Target, a Rho termination factor-like N-terminal domain-containing protein: MFRLVRLNVECVVNDEDARDILINQGYELIEDKEQKSYTDEESQNDLNKLTLEQLKALAEERGIEVPSKIKKDDLVEILEEME

Starting binder, a nanobody: QVQLVESGGGLVQAGGSLRLSCAASGRLPSNYGMGWFRQAPGKEREIVGAITARRGRTYYADSVRGRVTISRDYAQNTVYLQMNSLKPEDTAVYYCAAGRFYIYRGRVYIQSLDYWGQGTQVTVSS

A model of the two together, with the target as the first chain:
């Protein structure tokens, strides 16, 4: 799915040929910022890059109960212990 | 399937010592910790102590603190419970267990305990 805009007109097309036609007509491609799931990045050992709230959300997703007043460094350790 | 097998139980006089062993007969998940529980007649099963999978953090129940030590041999998937200064109230069936848990600020937070041994009897005579 490709989103393109020219002035105040937005077009959505599903194939690359239509995308390229619109680009040649002066439309600019808007990349949908589908946020990648933090689960994918978190499984790549980037836990220290996450905020405390993001780490708590990951713990909940993994079924890990954690204390509400936990420090970030401690939560990272718990998640790495139980990954 | 993983099986946990306890050994080292028996009869001992008060003030004596015993070392319990728990061997896993298969591969445990690498994030599984191991621990010891006990159940005396007419009482609920209680935790004695535990050791975490990767960092080797330990927990001991207040009733045994200072008298027991848990250690783990990661190469042989074996956990040990050294018990000293045994008292008659330590008489129980001791169970080994493995599962997902962590230790934080002196408390154990158990998420699951998926594997259990059949237990070994410890009897402490007065």
């Amino acid at each position: 799915m490709f989103r393109l805009v020219r002035l105040n007109v937005e077009c959505v097309v599903n194939d690359e040929d239509a995308r390229d036609i619109l680009i040649n007509q002066g439309y600019e491609l808007i990349e949908d910022k589908e946020q990648k799931s933090y689960t994918d990045e978190e499984s790549q050992n980037d836990l220290n890059k996450l905020t405390l709230e993001q780490l708590k959300a990951l713990a909940e997703e993994r079924g890990i109960e954690v204390p509400s007043k936990i420090k970030k460094d401690d939560l990272v350790e718990i998640l790495e212990e139980m990954e | 399937q993983v099986q946990l097998v306890e050994s080292g139980g028996g009869l001992v006089q008060a003030g004596g010592s015993l070392r319990l062993s728990c061997a896993a007969s298969g591969r445990l998940p690498s994030n599984y910790g191991m621990g010891w529980f006990r159940q005396a007649p007419g009482k609920e099963r209680e935790i004695v102590g535990a050791i975490t999978a990767r960092r080797g953090r330990t927990y001991y129940a207040d009733s045994v603190r200072g008298r027991v030590t848990i250690s783990r041999d990661y190469a042989q998937n074996t956990v040990y419970l050294q018990m000293n200064s045994l008292k008659p109230e330590d008489t129980a069936v001791y169970y080994c267990a493995a599962g997902r848990f962590y230790i934080y600020r002196g408390r154990v937070y158990i998420q699951s305990l998926d594997y259990w041994g059949q237990g070994t009897q410890v009897t402490v005579s007065s």

The target site spans Arg62 to Glu83. Its helical part carries acidic Asp74, Glu77, Glu80 and Glu81 alongside hydrophobic Ile78 and Met82, while loops supply Ile64, Glu65, Pro67, Ile70, Lys71 and Glu83. Residues outside that span belong to the binder, which is numbered sequentially. All structures and binding changes come from computer modelling, not measurement. Each trial alters the best design so far, called the parent sequence.

## Trial 1

Consider p.Arg55Lys in CDR2, where the arginine forms salt bridges with the target's Glu77 and Glu80. Does it raise, lower or preserve predicted binding?

It preserves it, and the parent sequence stays. Lysine bridges only to Glu80, suggesting that the Glu77 bridge is dispensable.

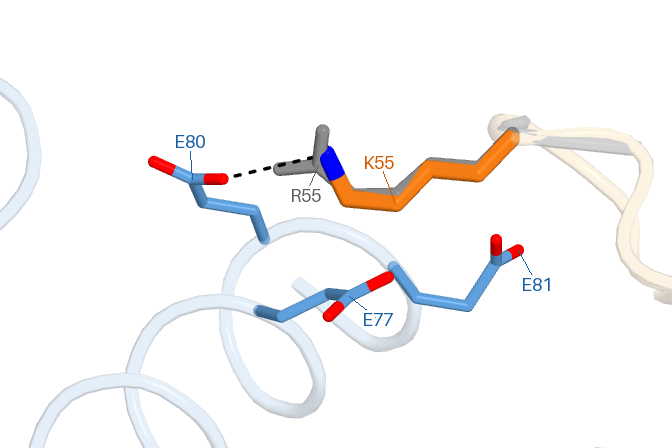
The p.Arg55Lys substitution near Glu77, Glu80 and Glu81, with the old side chain gray, the new one orange and target residues blue. Throughout, dashed lines are the polar contacts of just the one model drawn; a bond that most other predictions lack is treated as absent in the text.

## Trial 2

In CDR3, Tyr104 rests against the target's Pro67, Ile70 and Asp74. Will p.Tyr104Leu let the binder engage more strongly?

Yes, the model predicts so, and this becomes the parent sequence. Leucine gives up Ile70 and Arg55 loses its Glu77 bridge, but Arg105 gains one to Asp74. The benefit may come from local rearrangement.

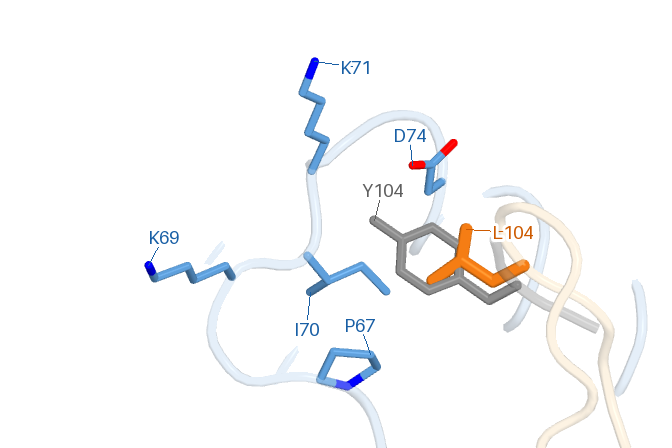
The p.Tyr104Leu substitution beside Pro67, Ile70 and Asp74.

## Trial 3

Arg105 pairs with the target's Asp74 but sits near positive Lys71. Suppose p.Arg105Glu were present. Would this be a poorer binder?

No, it is predicted to be about as good, and arginine stays. Glutamate lies near Asp74, perhaps exchanging one repulsion for another. The lost bridge alone therefore seems unlikely to explain the previous gain.

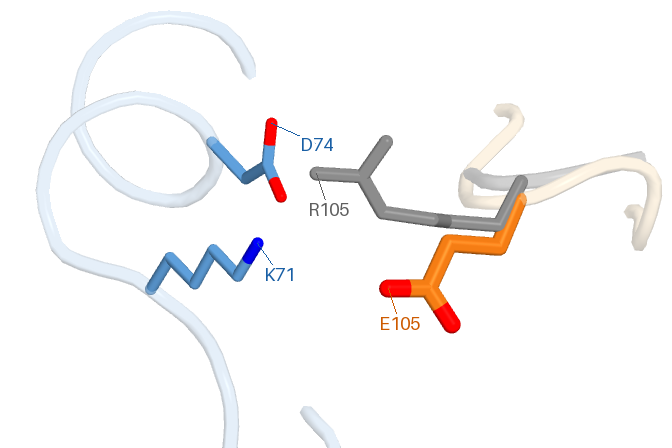
The p.Arg105Glu substitution near Lys71 and Asp74.

## Trial 4

Asn31 in CDR1 touches the target's Met82, and Thr52 grazes Glu81. Tyr102 and Gln111 both contact Ile64 and Met82 and hydrogen-bond to Glu65's backbone, with Tyr102 also reaching Ile78. What is the net effect of p.Asn31His, p.Thr52His, p.Tyr102Phe and p.Gln111Ser?

A large predicted loss, with no reliable pose. Phenylalanine lacks the hydroxyl and serine is short, so both Glu65 bonds may fail, though no substitution is isolated.

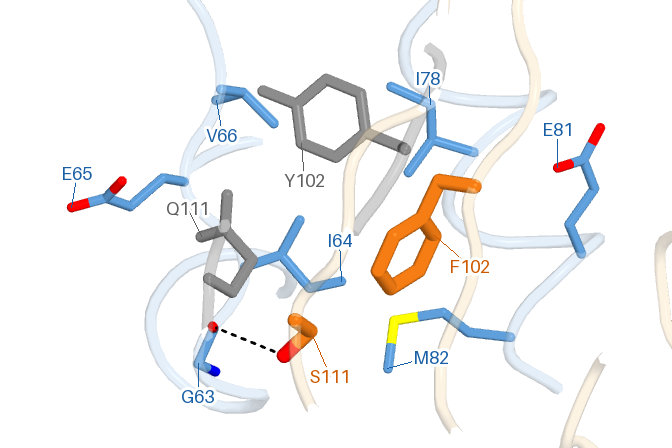
The p.Tyr102Phe and p.Gln111Ser substitutions near Ile64, Glu65 and Met82.

## Trial 5

Phe101 brushes the target's Met82, Tyr109 lies against Pro67, and Asn31 and Gln111 both touch Met82. What is the effect of p.Asn31Ile, p.Phe101Leu, p.Tyr109Leu and p.Gln111Ser?

Negative, and the predicted drop is steep. The model cannot place this variant confidently. Shrinking three CDR3 side chains together may leave too little to cover the site.

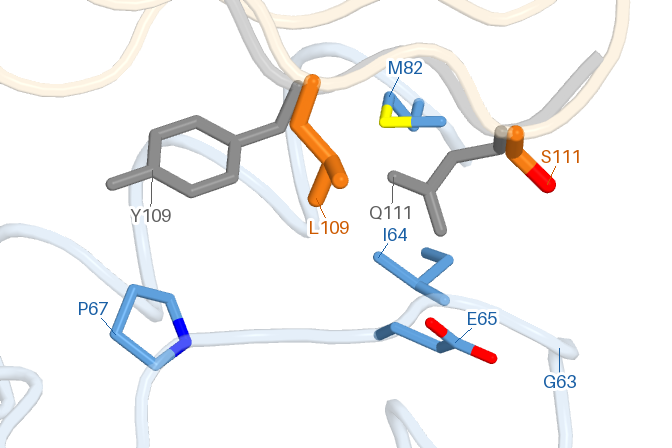
The p.Gln111Ser and p.Tyr109Leu substitutions, overlaid on the parent pose near Glu65 and Pro67.

## Trial 6

Thr52 skirts the target's Glu81, Arg57 pairs with Glu77, and Tyr102 and Gln111 hold Glu65's backbone. Is a variant with p.Thr52Arg, p.Arg57His, p.Tyr102Ile and p.Gln111Phe likely to gain or lose affinity?

It is expected to lose a great deal, and no convincing complex emerges. Neither isoleucine nor phenylalanine offers a side-chain hydrogen bond to Glu65, one possible cause among several.

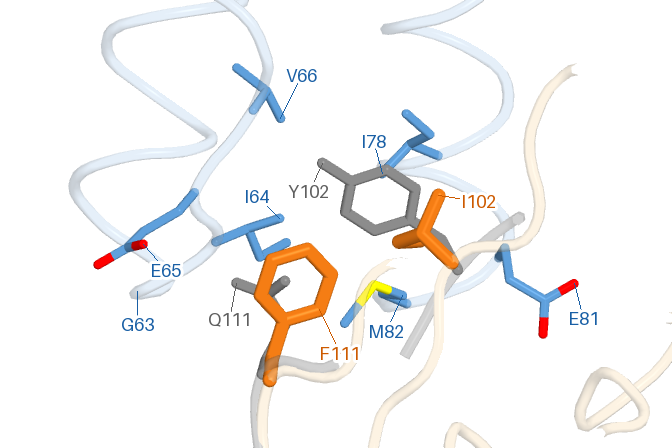
The p.Tyr102Ile and p.Gln111Phe substitutions, overlaid on the parent pose near Ile64, Glu65 and Met82.

## Trial 7

Consider p.Tyr102Glu alone, replacing the ring that contacts the target's Ile64, Ile78 and Met82. Does it raise, lower or preserve predicted binding?

It lowers it. Glutamate keeps Ile78 but loses Ile64, Met82 and the Glu65 bond, ending up near Glu77 and Glu81 as the binder shifts. Negative charge probably suits neither the hydrophobic patch nor its acidic rim.

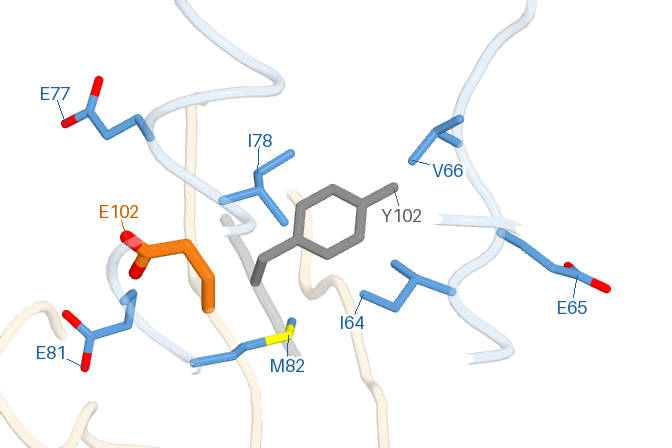
The p.Tyr102Glu substitution near Glu77, Ile78 and Glu81.

## Trial 8

Arg54 hydrogen-bonds with the target's Glu80 and Glu81 and forms a salt bridge with Glu83. Asn31 and Gln111 touch Met82, and Tyr109 touches Pro67. Will p.Asn31Ile, p.Arg54Tyr, p.Tyr109Val and p.Gln111Arg strengthen engagement?

No, predicted binding is far weaker, without a dependable pose. Removing Arg54's charge from this acidic corner may contribute, but the four effects cannot be separated.

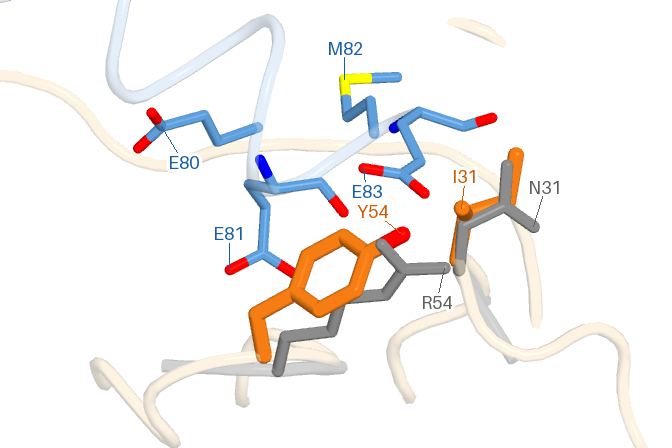
The p.Arg54Tyr and p.Asn31Ile substitutions, overlaid on the parent pose near Glu81, Met82 and Glu83.

## Trial 9

Arg55 pairs with the target's Glu80, while Arg100 touches Met82 and bonds to Arg62's backbone. Suppose p.Arg55Met and p.Arg100Trp were present. Would this be a poorer binder?

No, the model predicts a better one, and both enter the parent sequence. Met55 lies along Glu77, Glu80 and Glu81. Trp100 covers Gly63, Ile64 and Met82 and bonds to Met82's backbone. Broader packing apparently outweighs the salt bridges lost at 55 and neighboring Arg54, though the credit cannot be divided.

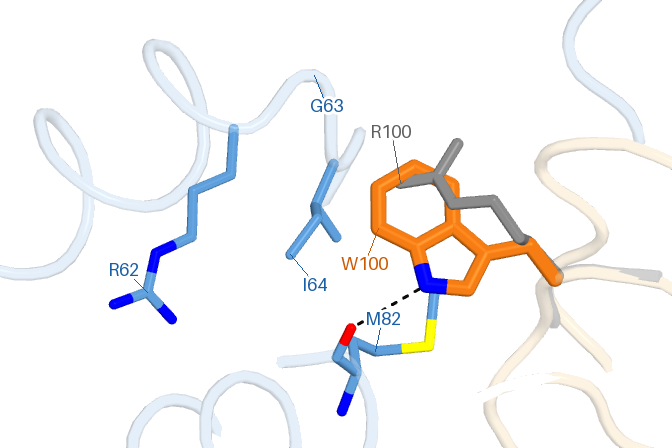
The p.Arg100Trp substitution beside Gly63, Ile64 and Met82.

## Trial 10

Arg54 now contacts the target's Glu81 and Glu83, bonding to the latter's backbone, and Tyr109 still meets Pro67. What is the net effect of p.Arg54Lys with p.Tyr109Leu?

None is predicted, and neither is kept. The pose shifts and Leu109 has no consistent partner, but Lys54 retains both hydrogen bonds. A long, positive side chain may be enough at 54.

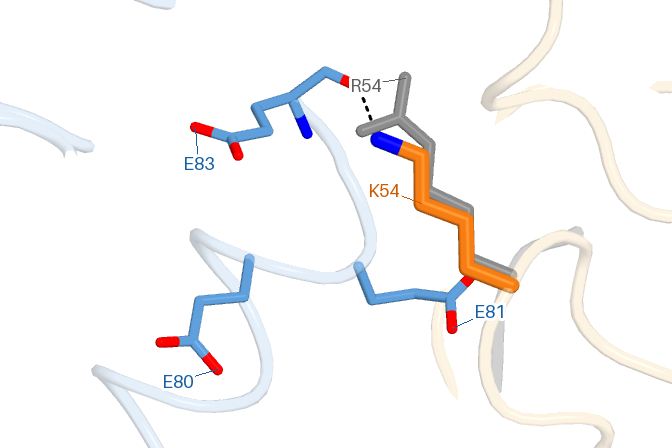
The p.Arg54Lys substitution near Glu81 and Glu83.

## Trial 11

Arg54 meets the target's Glu83, Arg57 pairs with Glu77, Tyr102 covers the hydrophobic patch, and Leu104 touches Pro67 and Asp74. What is the effect of p.Arg54Lys, p.Arg57Tyr, p.Tyr102Arg and p.Leu104Trp?

Negative, heavily so in the model, which finds no trustworthy pose. Placing charge against Ile64, Ile78 and Met82 is a plausible cause, though not an isolated one.

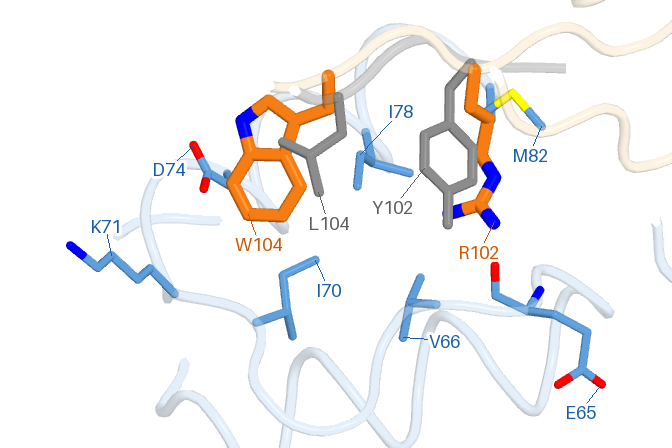
The p.Tyr102Arg and p.Leu104Trp substitutions, overlaid on the parent pose near Asp74, Ile78 and Met82.

## Trial 12

Arg54 spans the target's Glu81 and Glu83. Is p.Arg54Val likely to gain or lose affinity?

It is predicted to lose substantially. Valine keeps the Glu81 contacts but none with Glu83. Since lysine is tolerated and keeps the Glu83 bond, length and a positive, hydrogen-bonding tip probably matter.

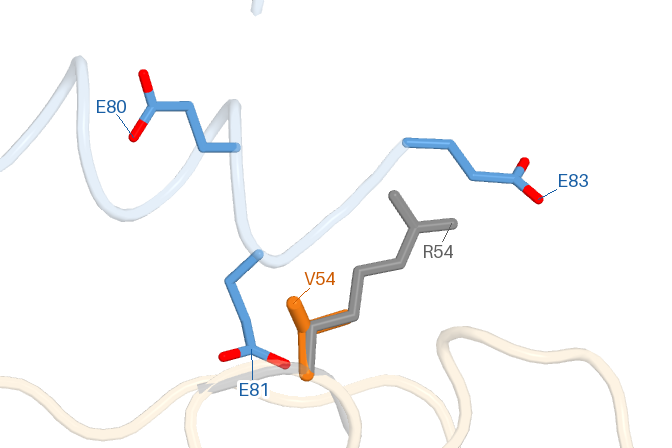
The p.Arg54Val substitution near Glu81 and Glu83.

## Trial 13

Met55 lines the target's Glu77, Glu80 and Glu81, and Tyr102 contacts Ile64, Ile78 and Met82. Consider p.Met55Ser with p.Tyr102Glu. Does the pair raise, lower or preserve predicted binding?

It lowers it sharply, leaving the pose unresolved. Glutamate at 102 is already unfavorable in an earlier parent sequence, and serine may strip away further packing.

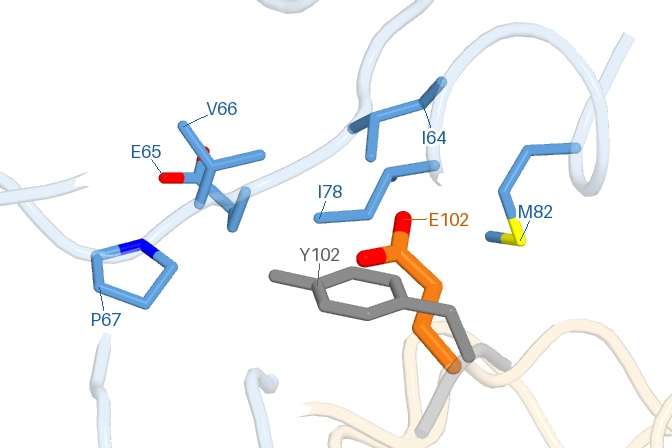
The p.Tyr102Glu substitution, overlaid on the parent pose near Ile64, Ile78 and Met82.

## Trial 14

Gly56 has no regular target contact, Phe101 skims Glu81 and Met82, Leu104 touches Pro67 and Asp74, and Tyr109 touches Pro67. Will p.Gly56His, p.Phe101Trp, p.Leu104Tyr and p.Tyr109Phe strengthen engagement?

Yes, the prediction improves, and all four join the parent sequence. His56 and Trp101 make only glancing contact, and Phe109 keeps Pro67. The restored Tyr104 reaches Pro67, Ile70, Asp74 and Ile78 and hydrogen-bonds to Asp74, making it a plausible contributor.

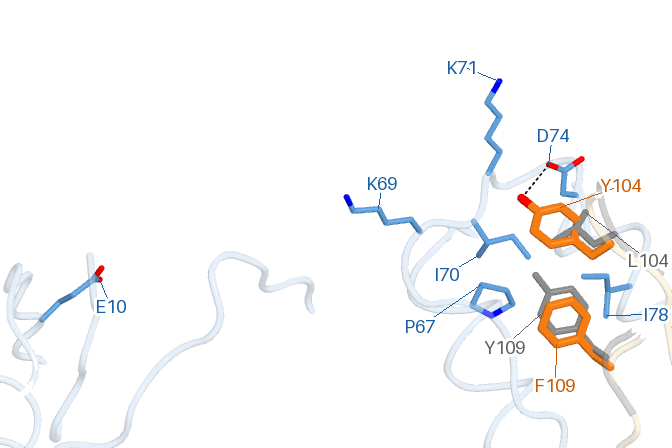
The p.Leu104Tyr and p.Tyr109Phe substitutions near Pro67, Ile70, Asp74 and Ile78.

## Trial 15

Trp100 covers the target's Ile64 and Met82 and bonds to Met82's backbone. Suppose p.Trp100Leu were present. Would this be a poorer binder?

Yes, a much poorer one in the model. Leucine touches only Met82, and Asn31 loses a bond to Glu83's backbone. Hydrophobicity alone seems insufficient without tryptophan's breadth and hydrogen-bond donor.

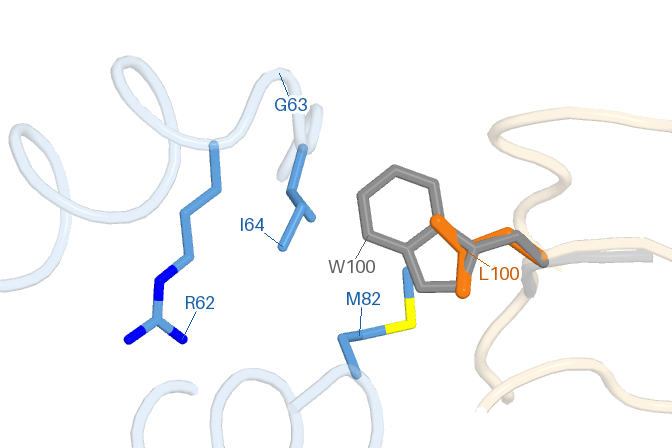
The p.Trp100Leu substitution beside Ile64 and Met82.

## Trial 16

Arg57 forms a salt bridge with the target's Glu77. What is the net effect of p.Arg57Asn?

No net change is predicted, so arginine remains. Asparagine makes no lasting contact, suggesting that this bridge adds little.

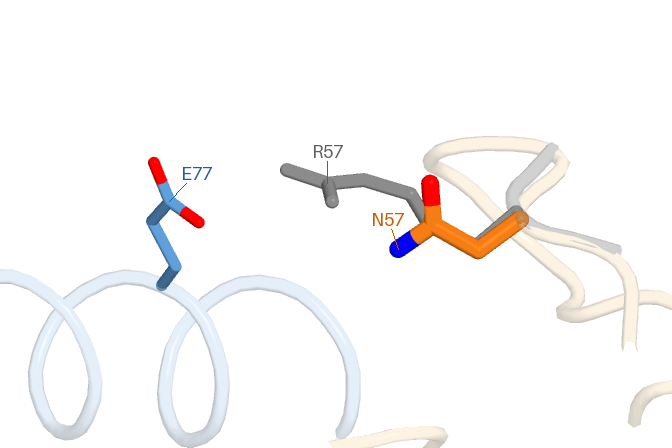
The p.Arg57Asn substitution near Glu77.

## Trial 17

Tyr104 contacts the target's Pro67, Ile70 and Ile78 and bonds to Asp74. What is the effect of p.Tyr104Leu in this parent sequence?

Negative, the model says, so tyrosine stays. Leucine touches only Asp74. The same substitution helps in trial 2, where tyrosine lacks the Ile78 contact and Asp74 bond, so the preference probably depends on the surrounding residues.

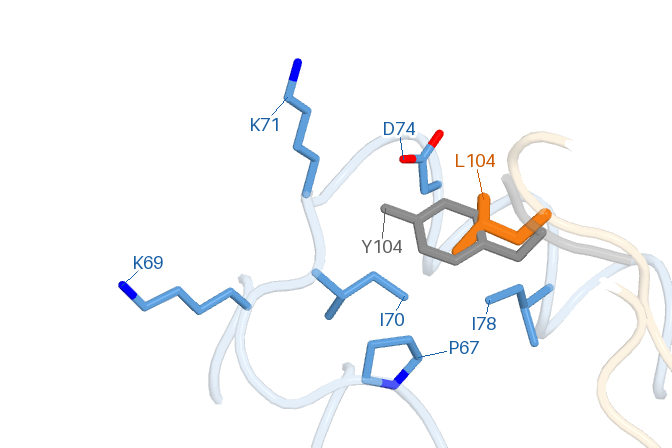
The p.Tyr104Leu substitution near Pro67, Ile70, Asp74 and Ile78.

## What the predictions favor

The best design comes from trial 14: QVQLVESGGGLVQAGGSLRLSCAASGRLPSNYGMGWFRQAPGKEREIVGAITARMHRTYYADSVRGRVTISRDYAQNTVYLQMNSLKPEDTAVYYCAAGWWYIYRGRVFIQSLDYWGQGTQVTVSS

It carries p.Arg55Met, p.Gly56His, p.Arg100Trp, p.Phe101Trp and p.Tyr109Phe. Its predicted binding is far better than the starting binder's, with moderate confidence in the interface.

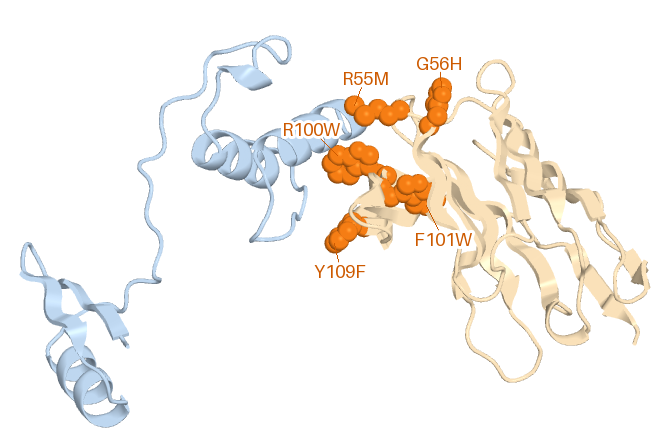
The final complex, with the target pale blue, the binder pale orange and changed side chains as orange spheres.

The predictions favor aromatic side chains that also donate hydrogen bonds: Trp100 and Tyr102 over the target's Ile64 and Met82 and, in the final setting, Tyr104 between Pro67 and Asp74. Position 54 wants a long, positive side chain reaching Glu83, while methionine suits 55. Gln111 is worth keeping for its Glu65 bond, although it is never changed alone.

Despite the site's acidity, salt bridges from 55, 57 and 105 appear expendable. The changes to avoid are charge at 102, especially negative, a short hydrophobic residue at 54, and a small aliphatic replacement for Trp100.